Student: Let's start from two sequences. The target is ribosomal RNA small subunit methyltransferase G from Pseudomonadota, an enzyme that methylates 16S ribosomal RNA.
Target sequence: MSNTENTLFEQGLQQGLQDLGLQLSSSQIAQLCQYAGLISKWNKVYNLTALRAQESILSHHLLDCLAVIAPLRNWAKEQGIQAPTILDVGSGAGLPGLVIAICQPDWQIHTIDTVGKKTAFMQQAAAQLQLKNTAVHHARVEELAKSIAQRFDLITSRAFSSLSDFLSLTTALLAPAGIWMAMKGKAPTPAEVAELEDLASGFHVKQVQALAVPQVQAERCLVWIEAKAP
Starting nanobody: QVQLVETGGGLVQAGGSLRLSCAASGNISDDYIMGWFRQAPGKQRELVAAIYYDGVADYADSVKGRFTISRDNTKGSVYLQMNSLKPEDTAVYYCAAAGALFFPDDEDYWGRGTQVTVSS
Where does the nanobody sit?

Tutor: Residues are numbered sequentially along each chain. The nanobody's three variable loops, CDR1 to CDR3, do most of the work. In CDR1, Asp31 forms a salt bridge with the target's Arg220. In CDR2, Tyr52, Asp54, Val56 and Asp58 line up against target residues Ser56, His60 and His61. In CDR3, Leu101 packs on Ile39, His61, Ala93 and Leu95, Phe103 on Trp42 and Asn43, and Glu107 reaches Thr114 and Val115. All of this is computed: a model predicts both the structures and the binding outcomes, and no assay has tested them.

Student: The first candidate carries Tyr32Trp in CDR1 and Asp54Tyr in CDR2. How does it fare?

Tutor: The predicted effect is strongly negative, so the baseline stays. Tyr32 has no steady target contact, but Asp54 hydrogen-bonds to His60 and packs on His60 and Ala218. With both substitutions, the model cannot place the nanobody confidently, so there are no new contacts to read. One inference is that tyrosine cannot replace the charge of Asp54, though the pair doesn't separate the two effects.

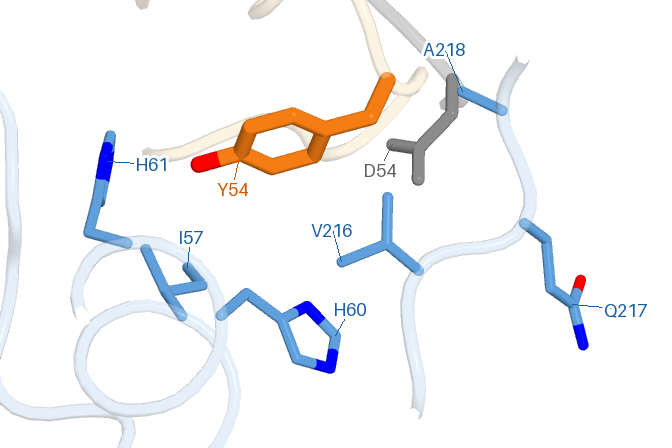
Asp54Tyr, with the old side chain in gray, the new one in orange and target residues including His60, Gln217 and Ala218 in blue. In every panel, a dashed line is a polar contact in that particular model; the text counts only contacts that most of the models share.

Student: Next, Asp58Glu in CDR2 together with Asp108Pro in CDR3?

Tutor: Predicted binding is much reduced. In the baseline, Asp58 hydrogen-bonds to the target's Ser56, while Asp108 only grazes Lys118. The candidate has no reliable predicted pose. Glutamate keeps the charge but is longer, which may not suit the spot beside Ser56; proline's rigidity could equally be to blame.

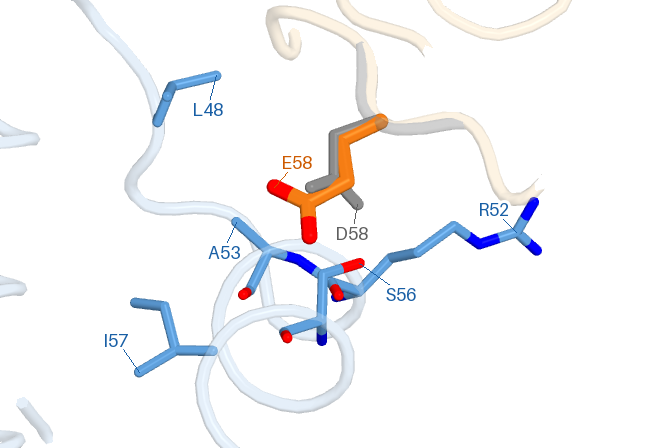
Asp58Glu, laid onto the earlier design's pose, near target residues Ala53, Ser56 and Ile57.

Student: What if Asp54Tyr returns, this time with Glu107Met in CDR3?

Tutor: This candidate is inferior by the score, and the baseline holds. The pose shifts. Tyr54 now packs on Ile57, His60 and Val216, but the hydrogen bond from position 54 to His60 is gone. Met107 makes no steady contact, whereas Glu107 hydrogen-bonds to Thr114 and packs on Val115. Tyr52 also loses its hydrogen bond to His61. The likely reason is that added greasy contact doesn't repay the lost polar ones.

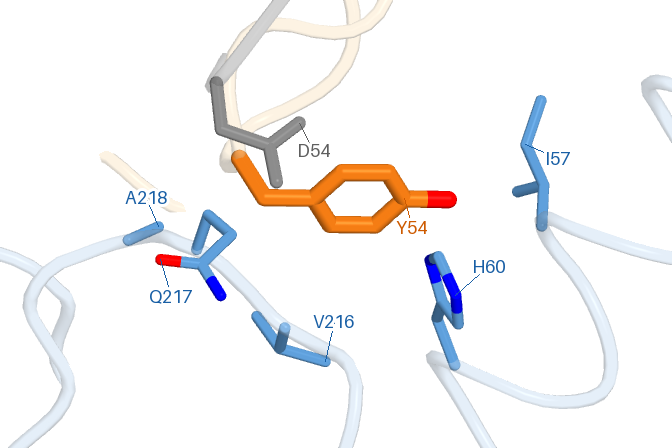
Asp54Tyr beside target residues Ile57, His60 and Val216.

Student: Now Asp58Tyr in CDR2 and Phe103Glu in CDR3.

Tutor: It is predicted to bind more weakly. Phe103 packs on the target's Trp42 and Asn43; Glu103 sits against Leu48 instead. Tyr58 packs on Ala50, giving up the hydrogen bond to Ser56. The whole pose moves, and Leu101 leaves His61. A charged side chain against greasy Leu48 is probably a poor match, but Asp58Tyr may share the cost.

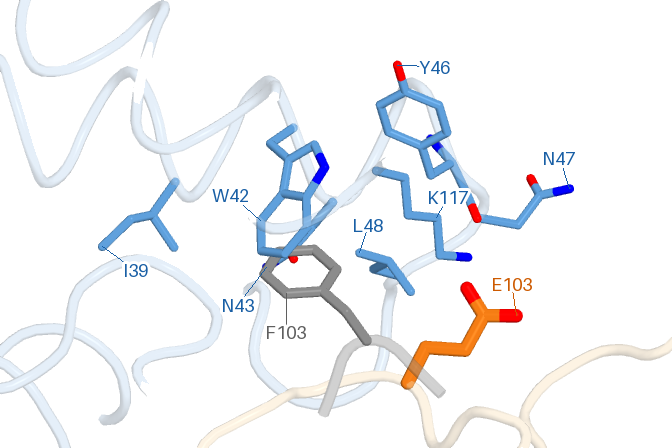
Phe103Glu, with target residues Trp42, Asn43 and Leu48 among those drawn.

Student: Then a single substitution, Gly99Lys, near the start of CDR3?

Tutor: Predicted affinity increases, and this candidate becomes the baseline. Gly99 has no steady target contact, while Lys99 packs on Ala159, perhaps through the carbon chain that glycine lacks. There is a price: Ala100 loses its backbone hydrogen bond to His61, and Leu101 loses its packing on Ala93. The contacts alone don't fully account for the gain, but no other substitution shares the credit.

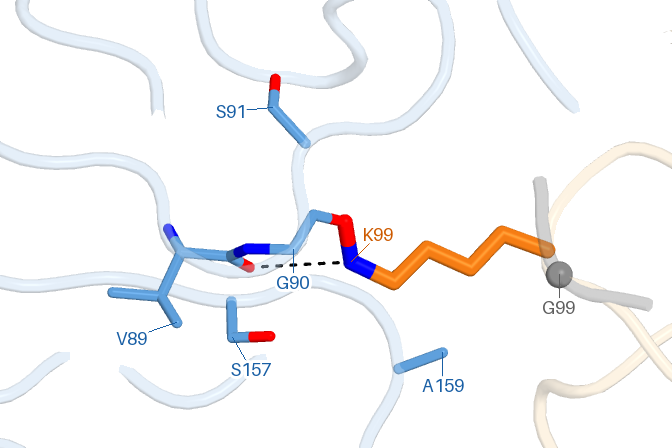
Gly99Lys near target residues Ser157 and Ala159.

Student: Next door, Ala100Val alone?

Tutor: Predicted binding is essentially unchanged, so the baseline isn't replaced. Ala100 lightly touches the target's His61; Val100 does the same and brushes Arg158. A slightly larger greasy side chain seems to add little here.

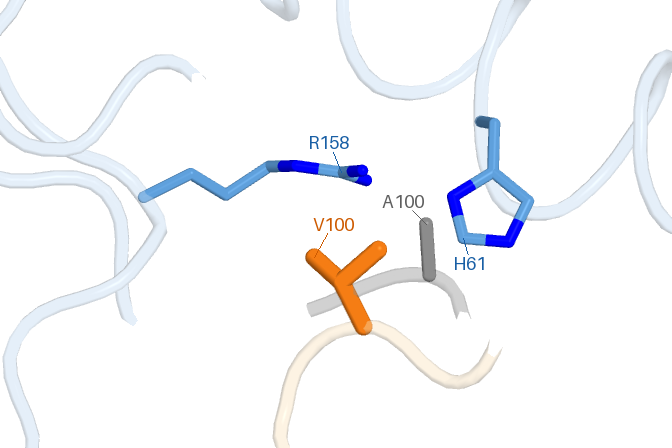
Ala100Val beside target residues His61 and Arg158.

Student: How about Tyr53Lys in CDR2 with Phe103Ile in CDR3?

Tutor: It scores far below the baseline. Tyr53 packs on His60, Ala218 and Arg220, and Phe103 now packs on Trp42 and Lys118. The candidate gives no trustworthy pose. Both substitutions remove an aromatic ring, a plausible reason for the loss, though neither can be blamed alone.

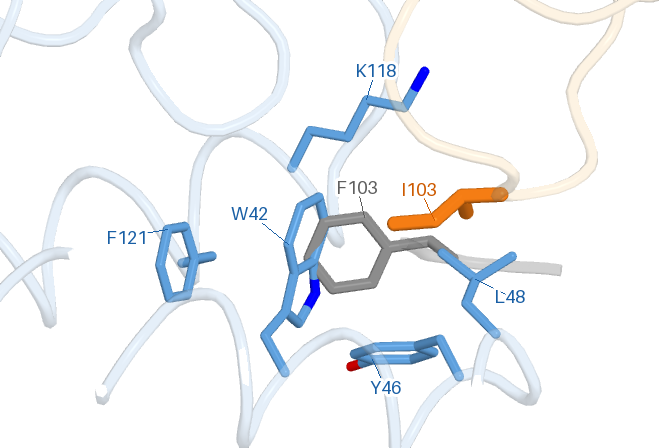
Phe103Ile near target residues Trp42, Leu48 and Lys118.

Student: Suppose position 103 takes leucine instead: Phe103Leu, with Asp106Thr, also in CDR3.

Tutor: Predicted affinity decreases. Leu103 still packs on Trp42 and Lys118 and even adds Leu48, so its list of contacts doesn't explain the drop. Asp106, however, packs on Val115, and Thr106 makes no steady contact. Losing the ring at 103 may matter too, but the pair leaves that open.

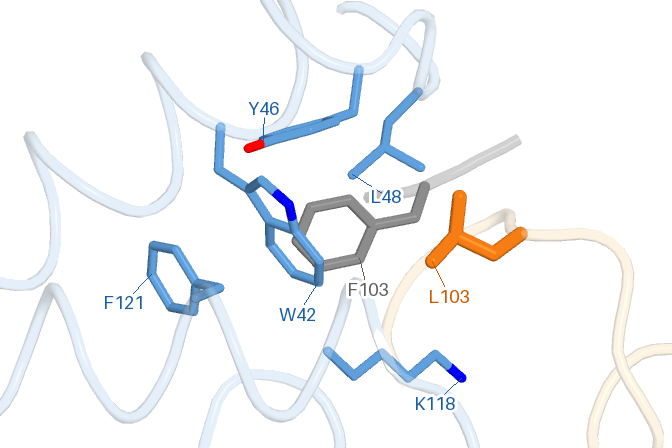
Phe103Leu with target residues Trp42, Leu48 and Lys118.

Student: Ser29Asp in CDR1 and Tyr52Asn in CDR2?

Tutor: The predicted effect is negative, and large. Ser29 has no steady contact to lose. Tyr52 packs on Ser56 and His60 and hydrogen-bonds to His61. The model loses confidence in where the candidate sits. Asparagine is polar but has no aromatic ring to cover the histidines, which may be the reason.

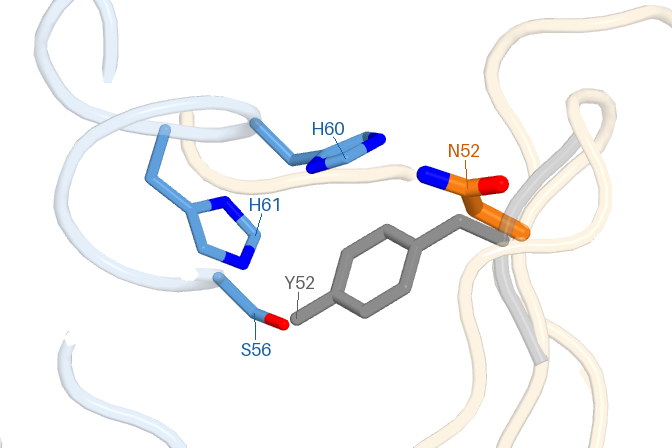
Tyr52Asn, laid onto the earlier design's pose, beside target residues Ser56, His60 and His61.

Student: Back in CDR3, what do Ala98Leu and Ala100Asp do together?

Tutor: The pair is superior by the score and becomes the new baseline. Position 98 has no steady target contact before or after. Asp100 lightly touches Gly92, Ala93 and Lys118, where Ala100 only brushed His61. Elsewhere, Tyr53 now packs on Lys186, Phe102 on Ile57, and Phe103 on Ala93. A negative charge near Lys118 is a reasonable explanation, and it fits the flat result for Ala100Val. Still, Ala98Leu isn't tested separately.

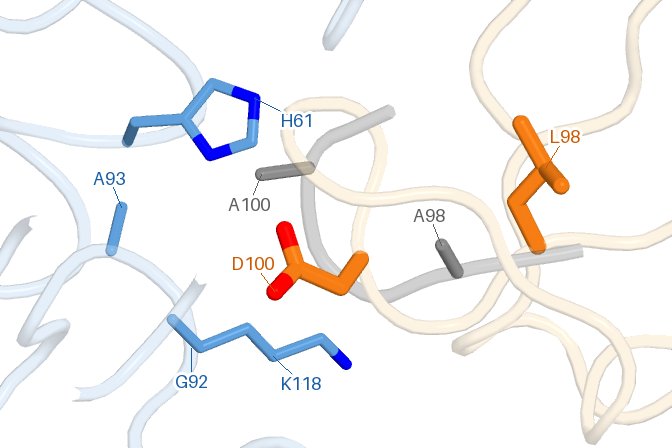
Ala98Leu and Ala100Asp, with target residues His61, Gly92, Ala93 and Lys118.

Student: From there, Asp54Asn in CDR2 and Phe103Ser in CDR3?

Tutor: Predicted binding is severely reduced. Asp54 now hydrogen-bonds to His60 and to the backbone of Gln217, and Phe103 packs on Gly92, Ala93, Lys118 and Phe121. No dependable pose survives. Asparagine lacks aspartate's charge and serine lacks phenylalanine's bulk; either loss could matter.

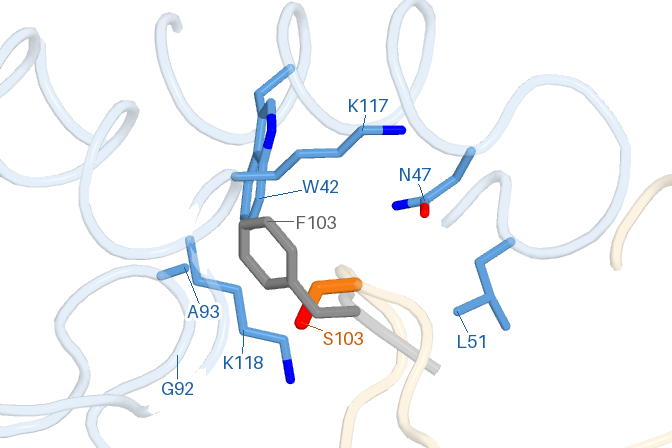
Phe103Ser near target residues Gly92, Ala93 and Lys118.

Student: And Asp30Gln in CDR1 with Leu101Thr in CDR3?

Tutor: There is no real change in the prediction, and the baseline stays. Asp30 packs on Gly185 and Lys186 and hydrogen-bonds to the backbone of Lys186. Gln30 keeps Gly185 and hydrogen-bonds to the backbone of Glu219 instead. Thr101 touches Leu48 and His61 as lightly as Leu101 does. Tyr53 loses its contacts with Lys186, yet the score holds, perhaps because glutamine can still hydrogen-bond.

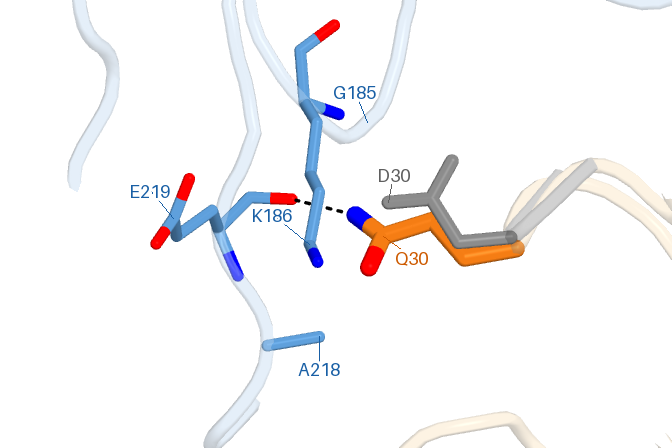
Asp30Gln beside target residues Gly185, Lys186 and Glu219.

Student: Positions 58 and 101 come up again, as Asp58Leu and Leu101Phe.

Tutor: This candidate is predicted to bind more tightly, and it replaces the baseline. Asp58 packs on Ala53 and hydrogen-bonds to Ser56; Leu58 gives up that bond and packs on Ser56. Phe101 packs on Tyr46, and its backbone hydrogen-bonds to the same residue. One drawback is that Asp100 now lies close to the target's Asp113, a like charge. Aromatic contact with Tyr46 is a likely source of the gain, but the two substitutions aren't separated.

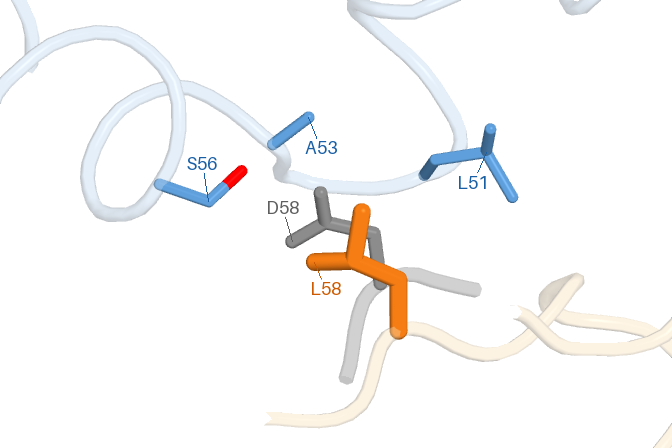
Asp58Leu beside target residues Ala53 and Ser56.

Student: Asp54Glu in CDR2, then, with Phe102Val in CDR3?

Tutor: The predicted effect is sharply negative. Asp54 holds His60 and the Gln217 backbone. Phe102 packs on Ile39, Ile57, His61, Ala93 and Leu95, and its backbone hydrogen-bonds to Asn43. The candidate has no confident placement. Valine is probably too small to cover that greasy patch, though the longer glutamate may also hurt.

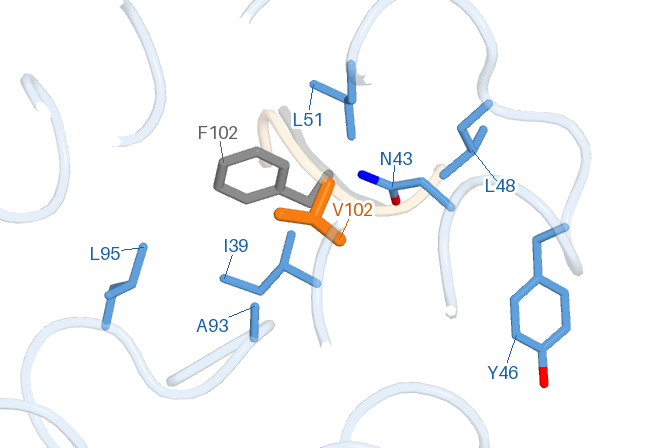
Phe102Val with target residues Ile39, Ala93 and Leu95 among those drawn.

Student: Tyr32Asp alone, in CDR1?

Tutor: Predicted binding stays level, and the baseline is kept. Tyr32 only grazes Ser161, and Asp32 makes no steady contact. Lys99 picks up packing on Ser161, which may offset that small loss.

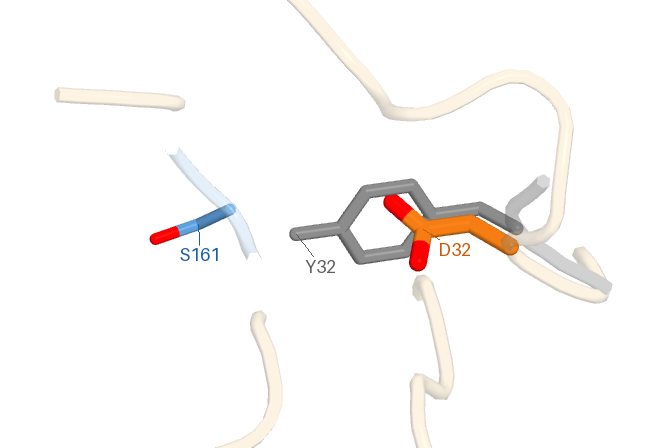
Tyr32Asp near target residue Ser161.

Student: And Tyr53Phe in CDR2 with Asp105Trp in CDR3?

Tutor: Predicted affinity decreases by a wide margin. Tyr53 hydrogen-bonds to and packs on Lys186, while Phe53, without the hydroxyl, only skims Ala218. Asp105 forms a salt bridge with Lys118, and Trp105 has no steady contact. Phe103 also loses its packing on Lys117. The lost polar and charged contacts with lysines are the likely cause, with the share of each unknown.

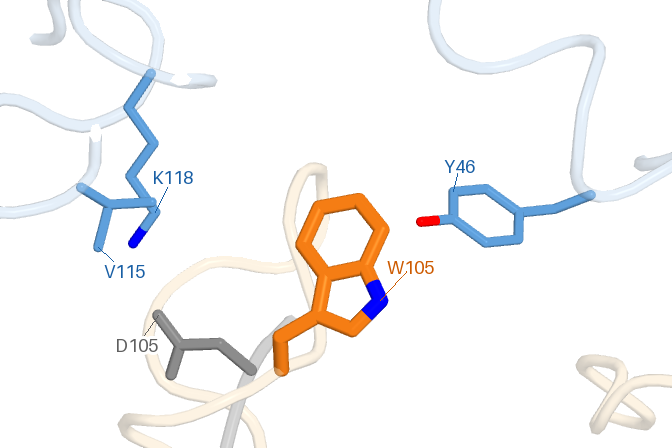
Asp105Trp with target residues Tyr46, Val115 and Lys118.

Student: Which design stands as the overall best?

Tutor: The one carrying Gly99Lys, Ala98Leu, Ala100Asp, Asp58Leu and Leu101Phe. It is predicted to be far better than the start, with moderate confidence in its interface.
Final nanobody: QVQLVETGGGLVQAGGSLRLSCAASGNISDDYIMGWFRQAPGKQRELVAAIYYDGVALYADSVKGRFTISRDNTKGSVYLQMNSLKPEDTAVYYCAALKDFFFPDDEDYWGRGTQVTVSS

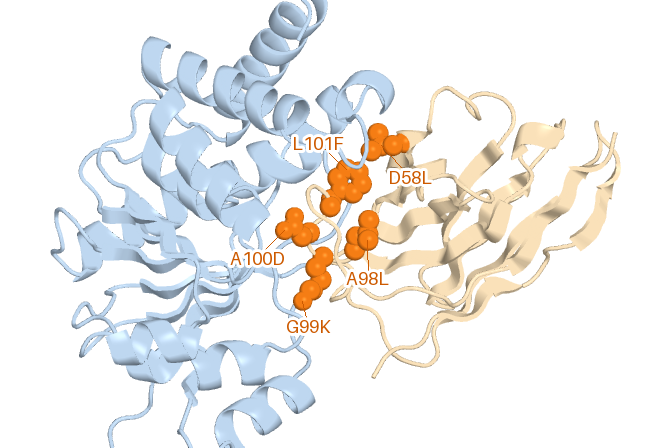
The whole final complex, target in pale blue and binder in pale orange, with the side chains that differ from the start as orange spheres.

Student: So what does this target want from a binder?

Tutor: The predictions favor aromatic side chains in the middle of CDR3. Phe102 covers the greasy patch around Ile39, Ile57 and Leu95, and Phe103 packs on Ala93, Lys117, Lys118 and Phe121. Glutamate, isoleucine, leucine and serine at 103 all score worse, though always alongside another substitution. Phe101 against Tyr46 looks useful, but its gain is shared with Leu58.

Around them, the target's lysines favor acidic partners: in the final model Asp100 and Asp105 both form salt bridges with Lys118. Asp100 also sits near Asp113, so more negative charge there may not help.

In CDR2, keep Asp54, short and charged, for His60 and Gln217; tyrosine, asparagine and glutamate all lose there, each in a pair. Tyr52 suits the histidines and Tyr53 suits Lys186, with the same caveat about paired tests. At 58, leucine is in the best design, while glutamate and tyrosine appear only in losing pairs.

Lys99 has the clearest support, since it is tested alone. Positions 30 and 32 look more forgiving: Asp30Gln, paired with Leu101Thr, and Tyr32Asp, alone, leave the prediction level. What to avoid, then, is shrinking the CDR3 aromatics, putting charge at 103, or replacing Asp54.